Designing a nanobody against a DpnII-like domain

The target is a type II restriction endonuclease DpnII-like domain-containing protein from Campylobacterales, and the sequence used may be just one domain of it.

Target sequence: MEAYLRKIFQKAQLKFKEQAGIKEFPILHRLFGDDIKRFDFVIFTCDKTYFMECNFYSGGGSKLNETARSYQEIALKFDGLEKQEFVWITDGKGWLEAKSKLSEAYKNIKIYNLSNLDNFIKEIQ

Starting nanobody: QVQLQESGGGLVQPGGSLRLSCAASGRTISNYNMSWFRQAPGKEREFVAVARSSGGSTFYADSVQGRFTVSRDDAKNTVYLQMNSLKPEDTAVYYCAIRIPISPPEFKKYWGQGTQVTVSA

The site spans the target's helical stretch from Gln72 to Gly80, a second stretch from Glu104 to Tyr112, and neighbors such as Leu81 and Glu123. Numbering is sequential along each chain, rather than following an antibody scheme. All structures and outcomes here are model predictions, untested by experiment. Each round alters the current lead, the best design so far, and is compared with it.

Problem. What does Pro104Val, in the binder's CDR3, do to the starting design?

Solution. The ranking is essentially unchanged. Pro104 has no steady contact, whereas valine rests against the target's Tyr106, and the binder's Glu106 gains a hydrogen bond to the target's Tyr112. These additions bring no clear benefit, so proline stays.

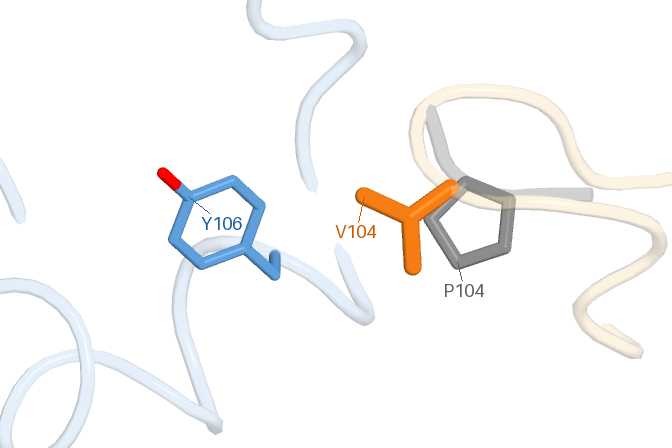
Pro104Val beside the target's Tyr106, with the old side chain gray, the new one orange and target residues blue. Only one of the repeated predictions is pictured each time, with dashes for its possible hydrogen bonds; the description keeps to bonds found in a majority of the models.

Problem. How does Arg99Gly + Glu106Gly, both in CDR3, fare?

Solution. It ranks far lower, with no reliable pose. Arg99 forms a salt bridge with the target's Asp79, lies against its Asn108 and hydrogen-bonds to that residue's backbone. Glu106 sits near the target's like-charged Glu123. Glycine removes both side chains and may loosen the loop, but this round cannot apportion the damage.

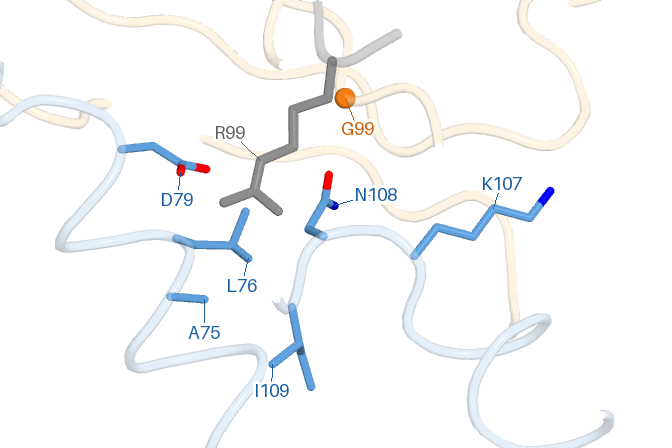
Arg99Gly with the target's Asp79, Asn108 and nearby residues.

Problem. What happens with Asn31Asp + Glu106Gly, in CDR1 and CDR3?

Solution. The pair is computed to be strongly unfavorable, and its placement is uncertain. Asn31 has no steady contact to lose, and removing Glu106 should relieve repulsion from the target's Glu123, so the contacts do not explain this. Glycine may make CDR3 too flexible, though neither change is isolated.

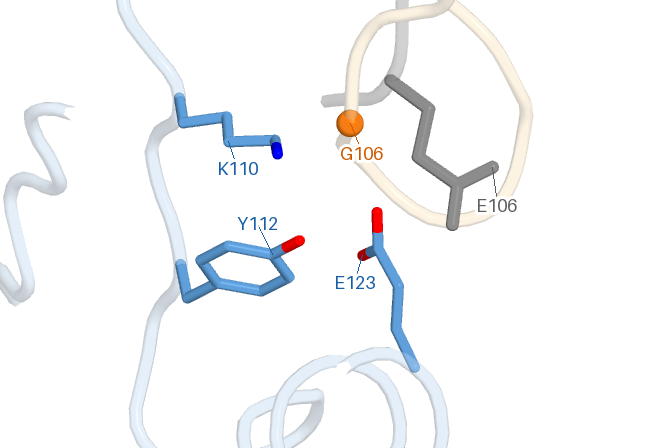
Glu106Gly near the target's Lys110, Tyr112 and Glu123.

Problem. What is the effect of Pro105Tyr in CDR3?

Solution. The design ranks much lower and has no dependable pose. Pro105 nestles against the target's Lys110, Ile111 and Tyr112. A plausible inference is that tyrosine's large ring does not fit there.

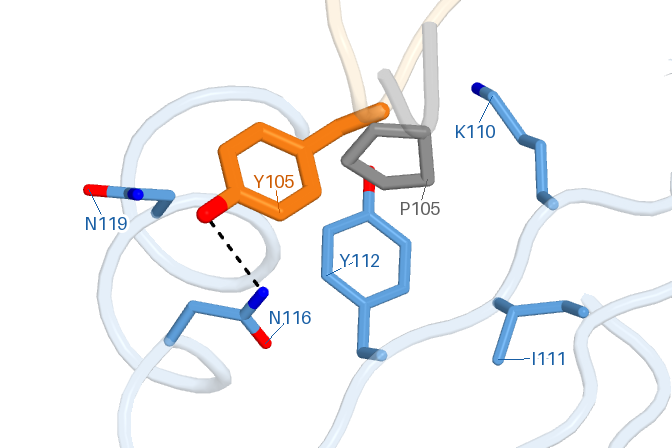
Pro105Tyr by the target's Lys110, Ile111 and Tyr112.

Problem. How does Arg99Gly perform alone?

Solution. It is computed to be highly unfavorable, with no trustworthy pose. This change is thus enough to upset the predicted complex without Glu106Gly. Arginine's long, positive side chain connects the target's Asp79 and Asn108, on the two stretches of the site, and glycine cannot supply that link.

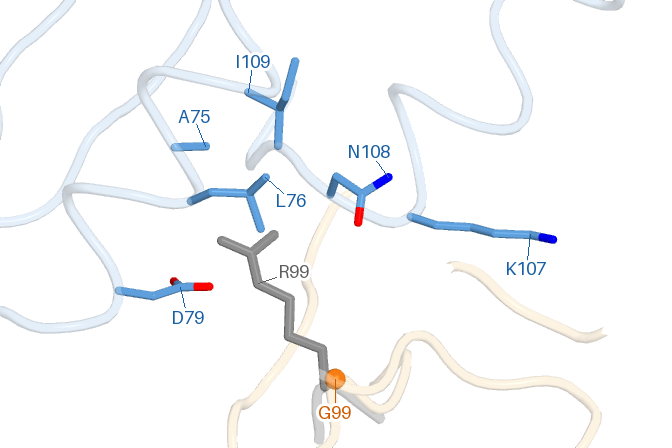
Arg99Gly, laid onto the earlier design's pose, with the target's Asp79 and Asn108.

Problem. Where does Asn31Asp + Arg52Tyr, in CDR1 and CDR2, place?

Solution. It ranks higher and becomes the current lead. Position 52 trades a salt bridge with the target's Glu104 for a light touch on its Leu76, while Asp31 still has no steady contact. The binder's Glu106 gains a hydrogen bond to the target's Tyr112, and the binder's Asp62 comes near the target's like-charged Asp35. The binder's Phe59 and Trp111 lose their packing on the target's Leu76 and Gly80, respectively.

An aromatic ring may suit the surface around Leu76, but these mixed contacts give no clear explanation, and neither change can take sole credit. Both are carried forward. Asp31's presence here also points suspicion toward Glu106Gly in the earlier pairing.

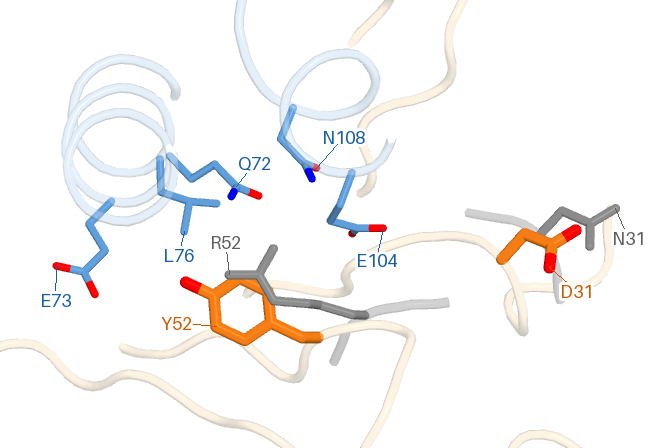
Asn31Asp + Arg52Tyr, with the target's Leu76, Glu104 and Asn108 among the residues drawn.

Problem. What follows from Pro105His + Phe107Gly in CDR3?

Solution. The variant ranks far below the current lead and cannot be placed with confidence. Pro105 lies along the target's Lys110 to Tyr112, and Phe107 also leans on Lys110. Histidine may crowd the first spot while glycine empties the second, and either could be responsible.

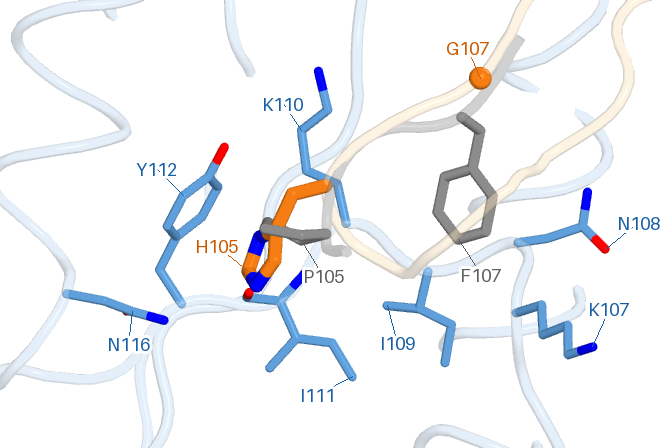
Pro105His + Phe107Gly along the target's Lys107 to Tyr112.

Problem. What about Phe107Gln on its own?

Solution. This is computed to be very unfavorable, and no reliable pose emerges. Phenylalanine's flat, nonpolar ring can cover the hydrocarbon stem of the target's Lys110. Flexible, polar glutamine probably cannot replace that packing, or any support the ring gives CDR3.

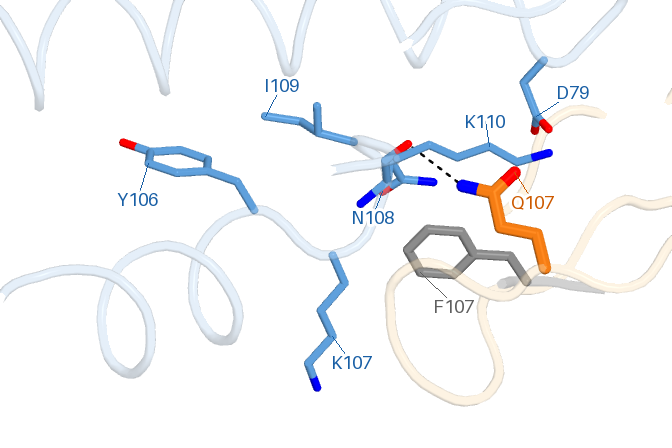
Phe107Gln near the target's Lys107 and Lys110.

Problem. How does the design respond to Val50Glu in CDR2?

Solution. It ranks much lower, with its pose left in doubt. Val50 makes a hydrophobic contact with the target's Leu76. Glutamate is longer and charged, so it probably fits poorly and is costly to shield from water beside a leucine.

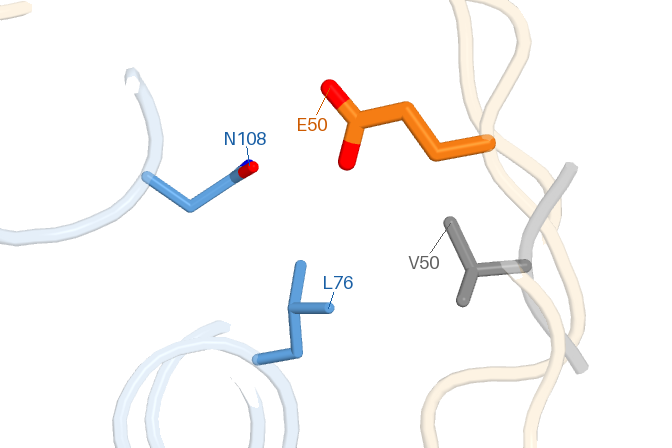
Val50Glu beside the target's Leu76 and Asn108.

Problem. What does Val50Leu + Ser53Pro, both in CDR2, produce?

Solution. The ranking falls far lower. Leu50 still meets the target's Leu76, and position 53 goes from grazing the target's Glu104 to grazing its Lys107. The binder's Tyr52 gains a hydrogen bond to the target's Gln72 and its Phe59 regains Leu76, while its Phe47 loses the target's Lys77. These small exchanges do not account for so large a drop. Leucine's bulk or proline's rigid backbone could distort CDR2, but the two are not separated.

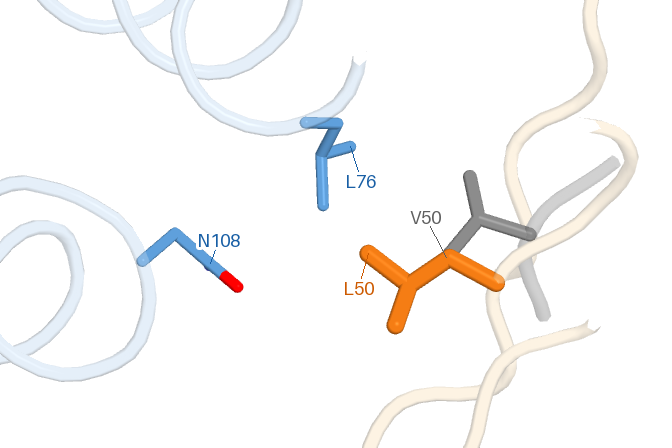
Val50Leu with the target's Leu76 and Asn108.

Problem. What comes of Asn33Ser in CDR1?

Solution. The change is computed to be favorable, and this design becomes the current lead. Asn33 hydrogen-bonds to the target's Asn108; serine keeps that bond and adds one to the target's Glu104. The binder's Tyr52 now packs against Asn108, and its Ser53 bonds to Glu104 through both backbone and side chain. The shorter residue probably lets CDR1 and CDR2 settle closer to this helix, where hydroxyl groups are good partners for a carboxylate.

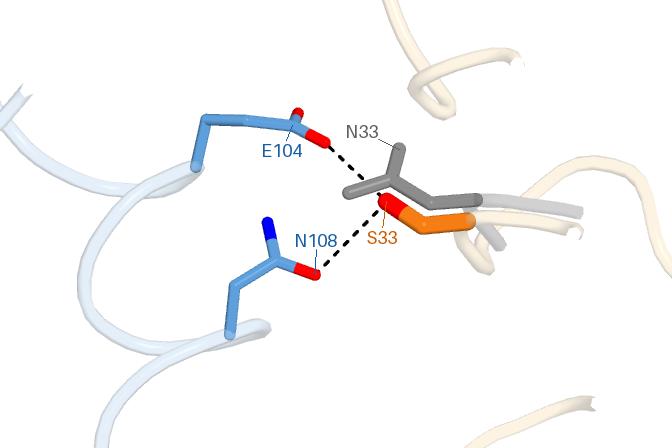
Asn33Ser with the target's Glu104 and Asn108.

Problem. How does Lys109Leu, in the binder's CDR3, compare?

Solution. It ranks about level with the current lead. Lysine meets the target's Asp79 through packing, a salt bridge and a hydrogen bond to its backbone. Leucine keeps only the packing, suggesting that the charge is dispensable, perhaps because the binder's Arg99 already pairs with Asp79. Lysine is retained.

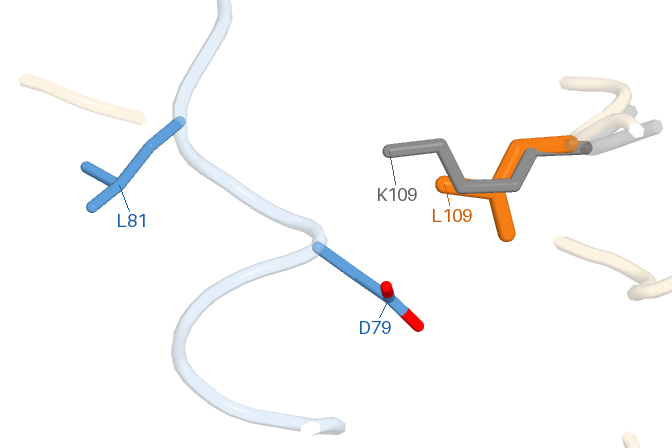
Lys109Leu near the target's Asp79 and Leu81.

Problem. And Lys109Arg at the same position?

Solution. This ranks far lower. Arginine hydrogen-bonds to the backbone of the target's Asp79 and Leu81, but the salt bridge goes and the pose shifts. The binder's Ser33 leaves the target's Glu104 and Asn108 for Asp79, and the binder's Phe37 moves from Asp79 to the target's Glu82. Since leucine is tolerated, shape seems to matter more than charge: arginine's broad tip may favor an arrangement that sacrifices better contacts elsewhere.

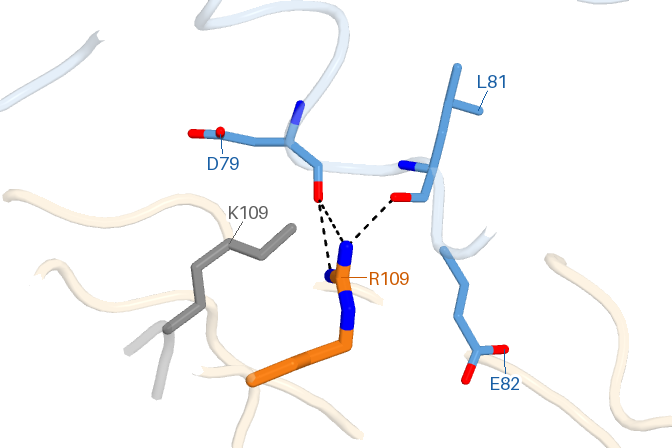
Lys109Arg with the target's Asp79, Leu81 and Glu82.

Problem. What is the result of Tyr52Thr + Arg99Phe, in CDR2 and CDR3?

Solution. The pair is computed to be strongly unfavorable and yields no dependable pose. In the current lead, Tyr52 covers the target's Leu76, Glu104 and Asn108, while Arg99 pairs with its Asp79 and bonds to the backbone of its Ala75 and Asn108. Threonine has less reach, and phenylalanine offers neither charge nor side-chain hydrogen bonds. Losing arginine could suffice, judging by Arg99Gly, so threonine's share is unknown.

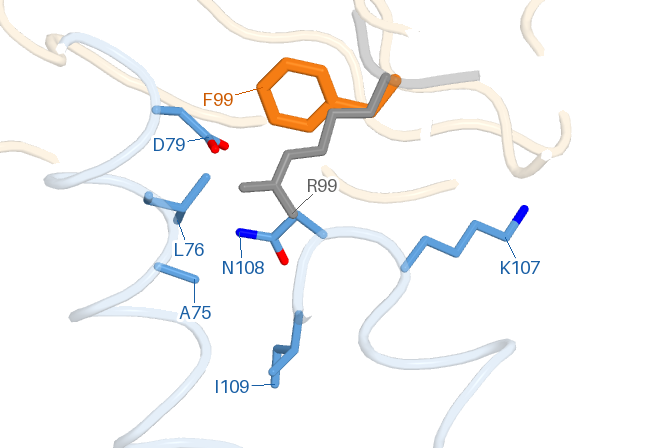
Arg99Phe among the target's Ala75, Asp79 and Asn108.

Problem. How does Pro105Ala fare?

Solution. It is computed to be roughly neutral, and proline stays. Alanine keeps contact with the target's Tyr112 but loses its Lys110 and Ile111, while the binder's Glu106 comes to rest against the target's Glu123. Set beside Pro105Tyr, this suggests that small size matters more here than proline's ring.

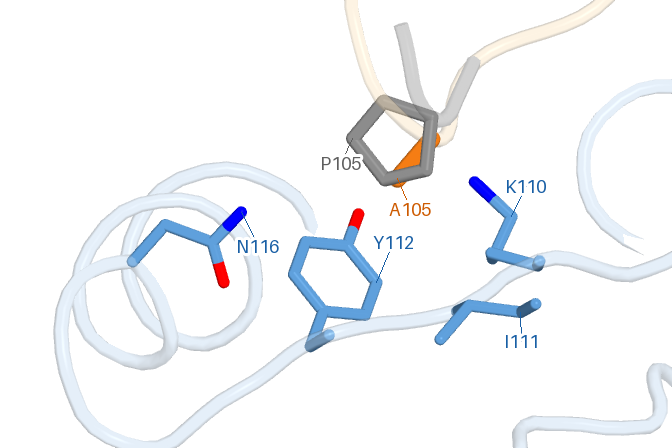
Pro105Ala by the target's Lys110, Ile111 and Tyr112.

Problem. What does Arg99Asn do?

Solution. It ranks lower, though a pose survives. Asparagine hydrogen-bonds to the target's Asn108 and the backbone of its Lys107, but gives up the Asp79 salt bridge and the bond to Ala75. The binder's Phe107 gains packing on Asn108, while its Tyr52, Pro105 and Lys109 each lose a contact. A short polar residue seems to do part of arginine's job, more than glycine can, while lacking its reach and charge.

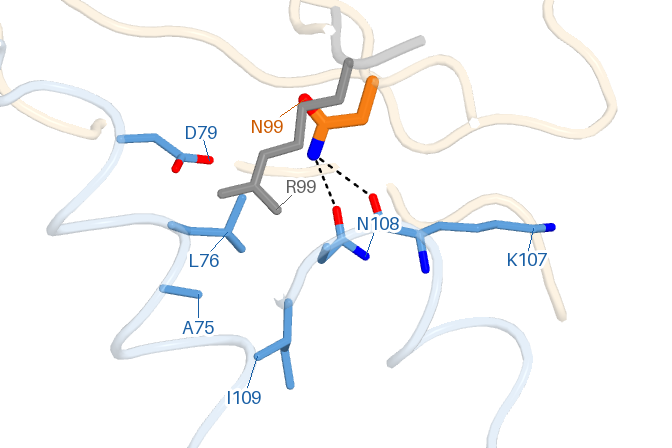
Arg99Asn with the target's Asp79, Lys107 and Asn108.

Problem. Where does Ser53Tyr + Phe59Tyr, both in CDR2, land?

Solution. The combination is computed to be unfavorable. Ser53 hydrogen-bonds to the target's Glu104 and Lys107, whereas tyrosine only packs against them. Position 59 keeps the target's Glu73 but loses its Lys77, and the binder's Ser33 and Tyr52 lose their bond and packing, respectively, with the target's Asn108. Bulk at 53 may pry the polar network apart, although Phe59Tyr could also contribute.

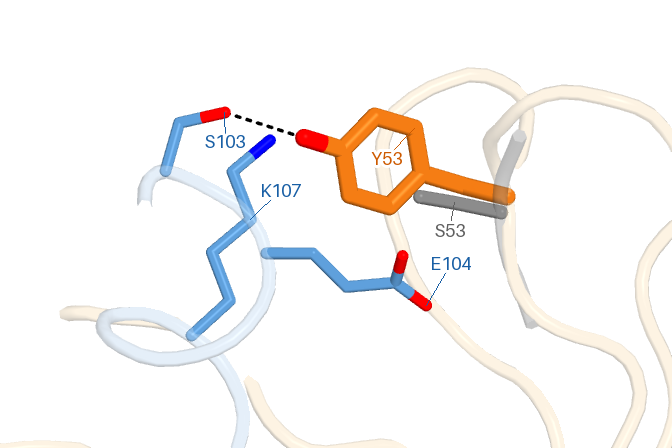
Ser53Tyr beside the target's Ser103, Glu104 and Lys107.

Problem. What is the effect of Glu106Asp in CDR3?

Solution. The ranking hardly moves, so glutamate remains. Both acids form a salt bridge with the target's Lys110 and sit near its Glu123. The shorter aspartate loses the hydrogen bond to the target's Tyr112, which therefore appears to contribute little.

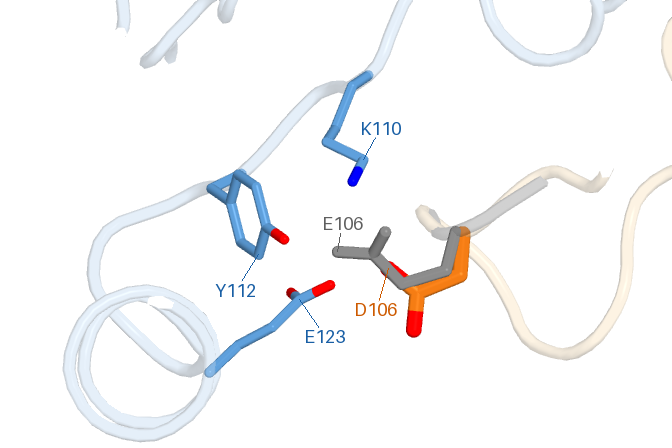
Glu106Asp with the target's Lys110, Tyr112 and Glu123.

The best design overall carries Asn31Asp + Asn33Ser + Arg52Tyr. It ranks far higher than the start, and its interface is predicted with confidence. In it, the backbone of the binder's Asp31 also hydrogen-bonds to the target's Lys107.

Final nanobody: QVQLQESGGGLVQPGGSLRLSCAASGRTISDYSMSWFRQAPGKEREFVAVAYSSGGSTFYADSVQGRFTVSRDDAKNTVYLQMNSLKPEDTAVYYCAIRIPISPPEFKKYWGQGTQVTVSA

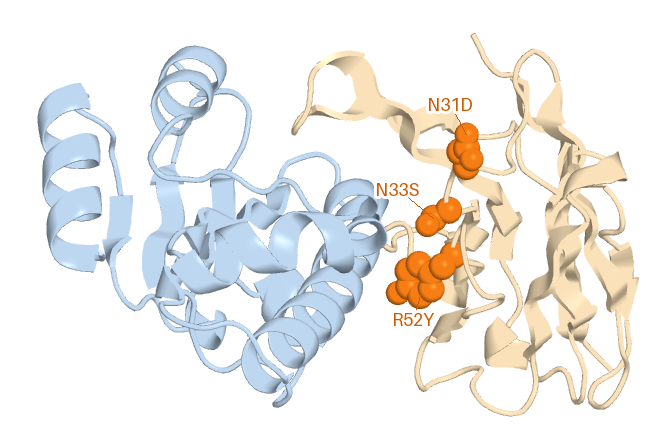
The whole final complex, with the target pale blue, the binder pale orange and side chains that differ from the start as orange spheres.

The predictions favor a binder with arginine at 99, linking the target's Asp79 to the backbone of its Ala75 and Asn108. Along the target's Lys110 to Tyr112, they favor a small residue at binder position 105, phenylalanine at 107 and an acid of either length at 106. Around the target's Glu104, Lys107 and Asn108, small hydrogen-bonding side chains suit the binder, notably serine at 33 and probably at 53. The target's Leu76 is met by the binder's Val50 and Tyr52, though tyrosine's benefit is seen only together with Asp31. The binder's framework residues Phe37, Arg45, Phe47 and Trp111 pack along the target's Leu76 to Gly80, but are never varied.

The predictions argue against replacing the binder's Arg99, and against a large ring at 105, glutamine at 107, glutamate at 50 or arginine at 109, where lysine and leucine both serve. Glycine at 106 and proline or tyrosine at 53 are also suspect, although each appears only alongside another change.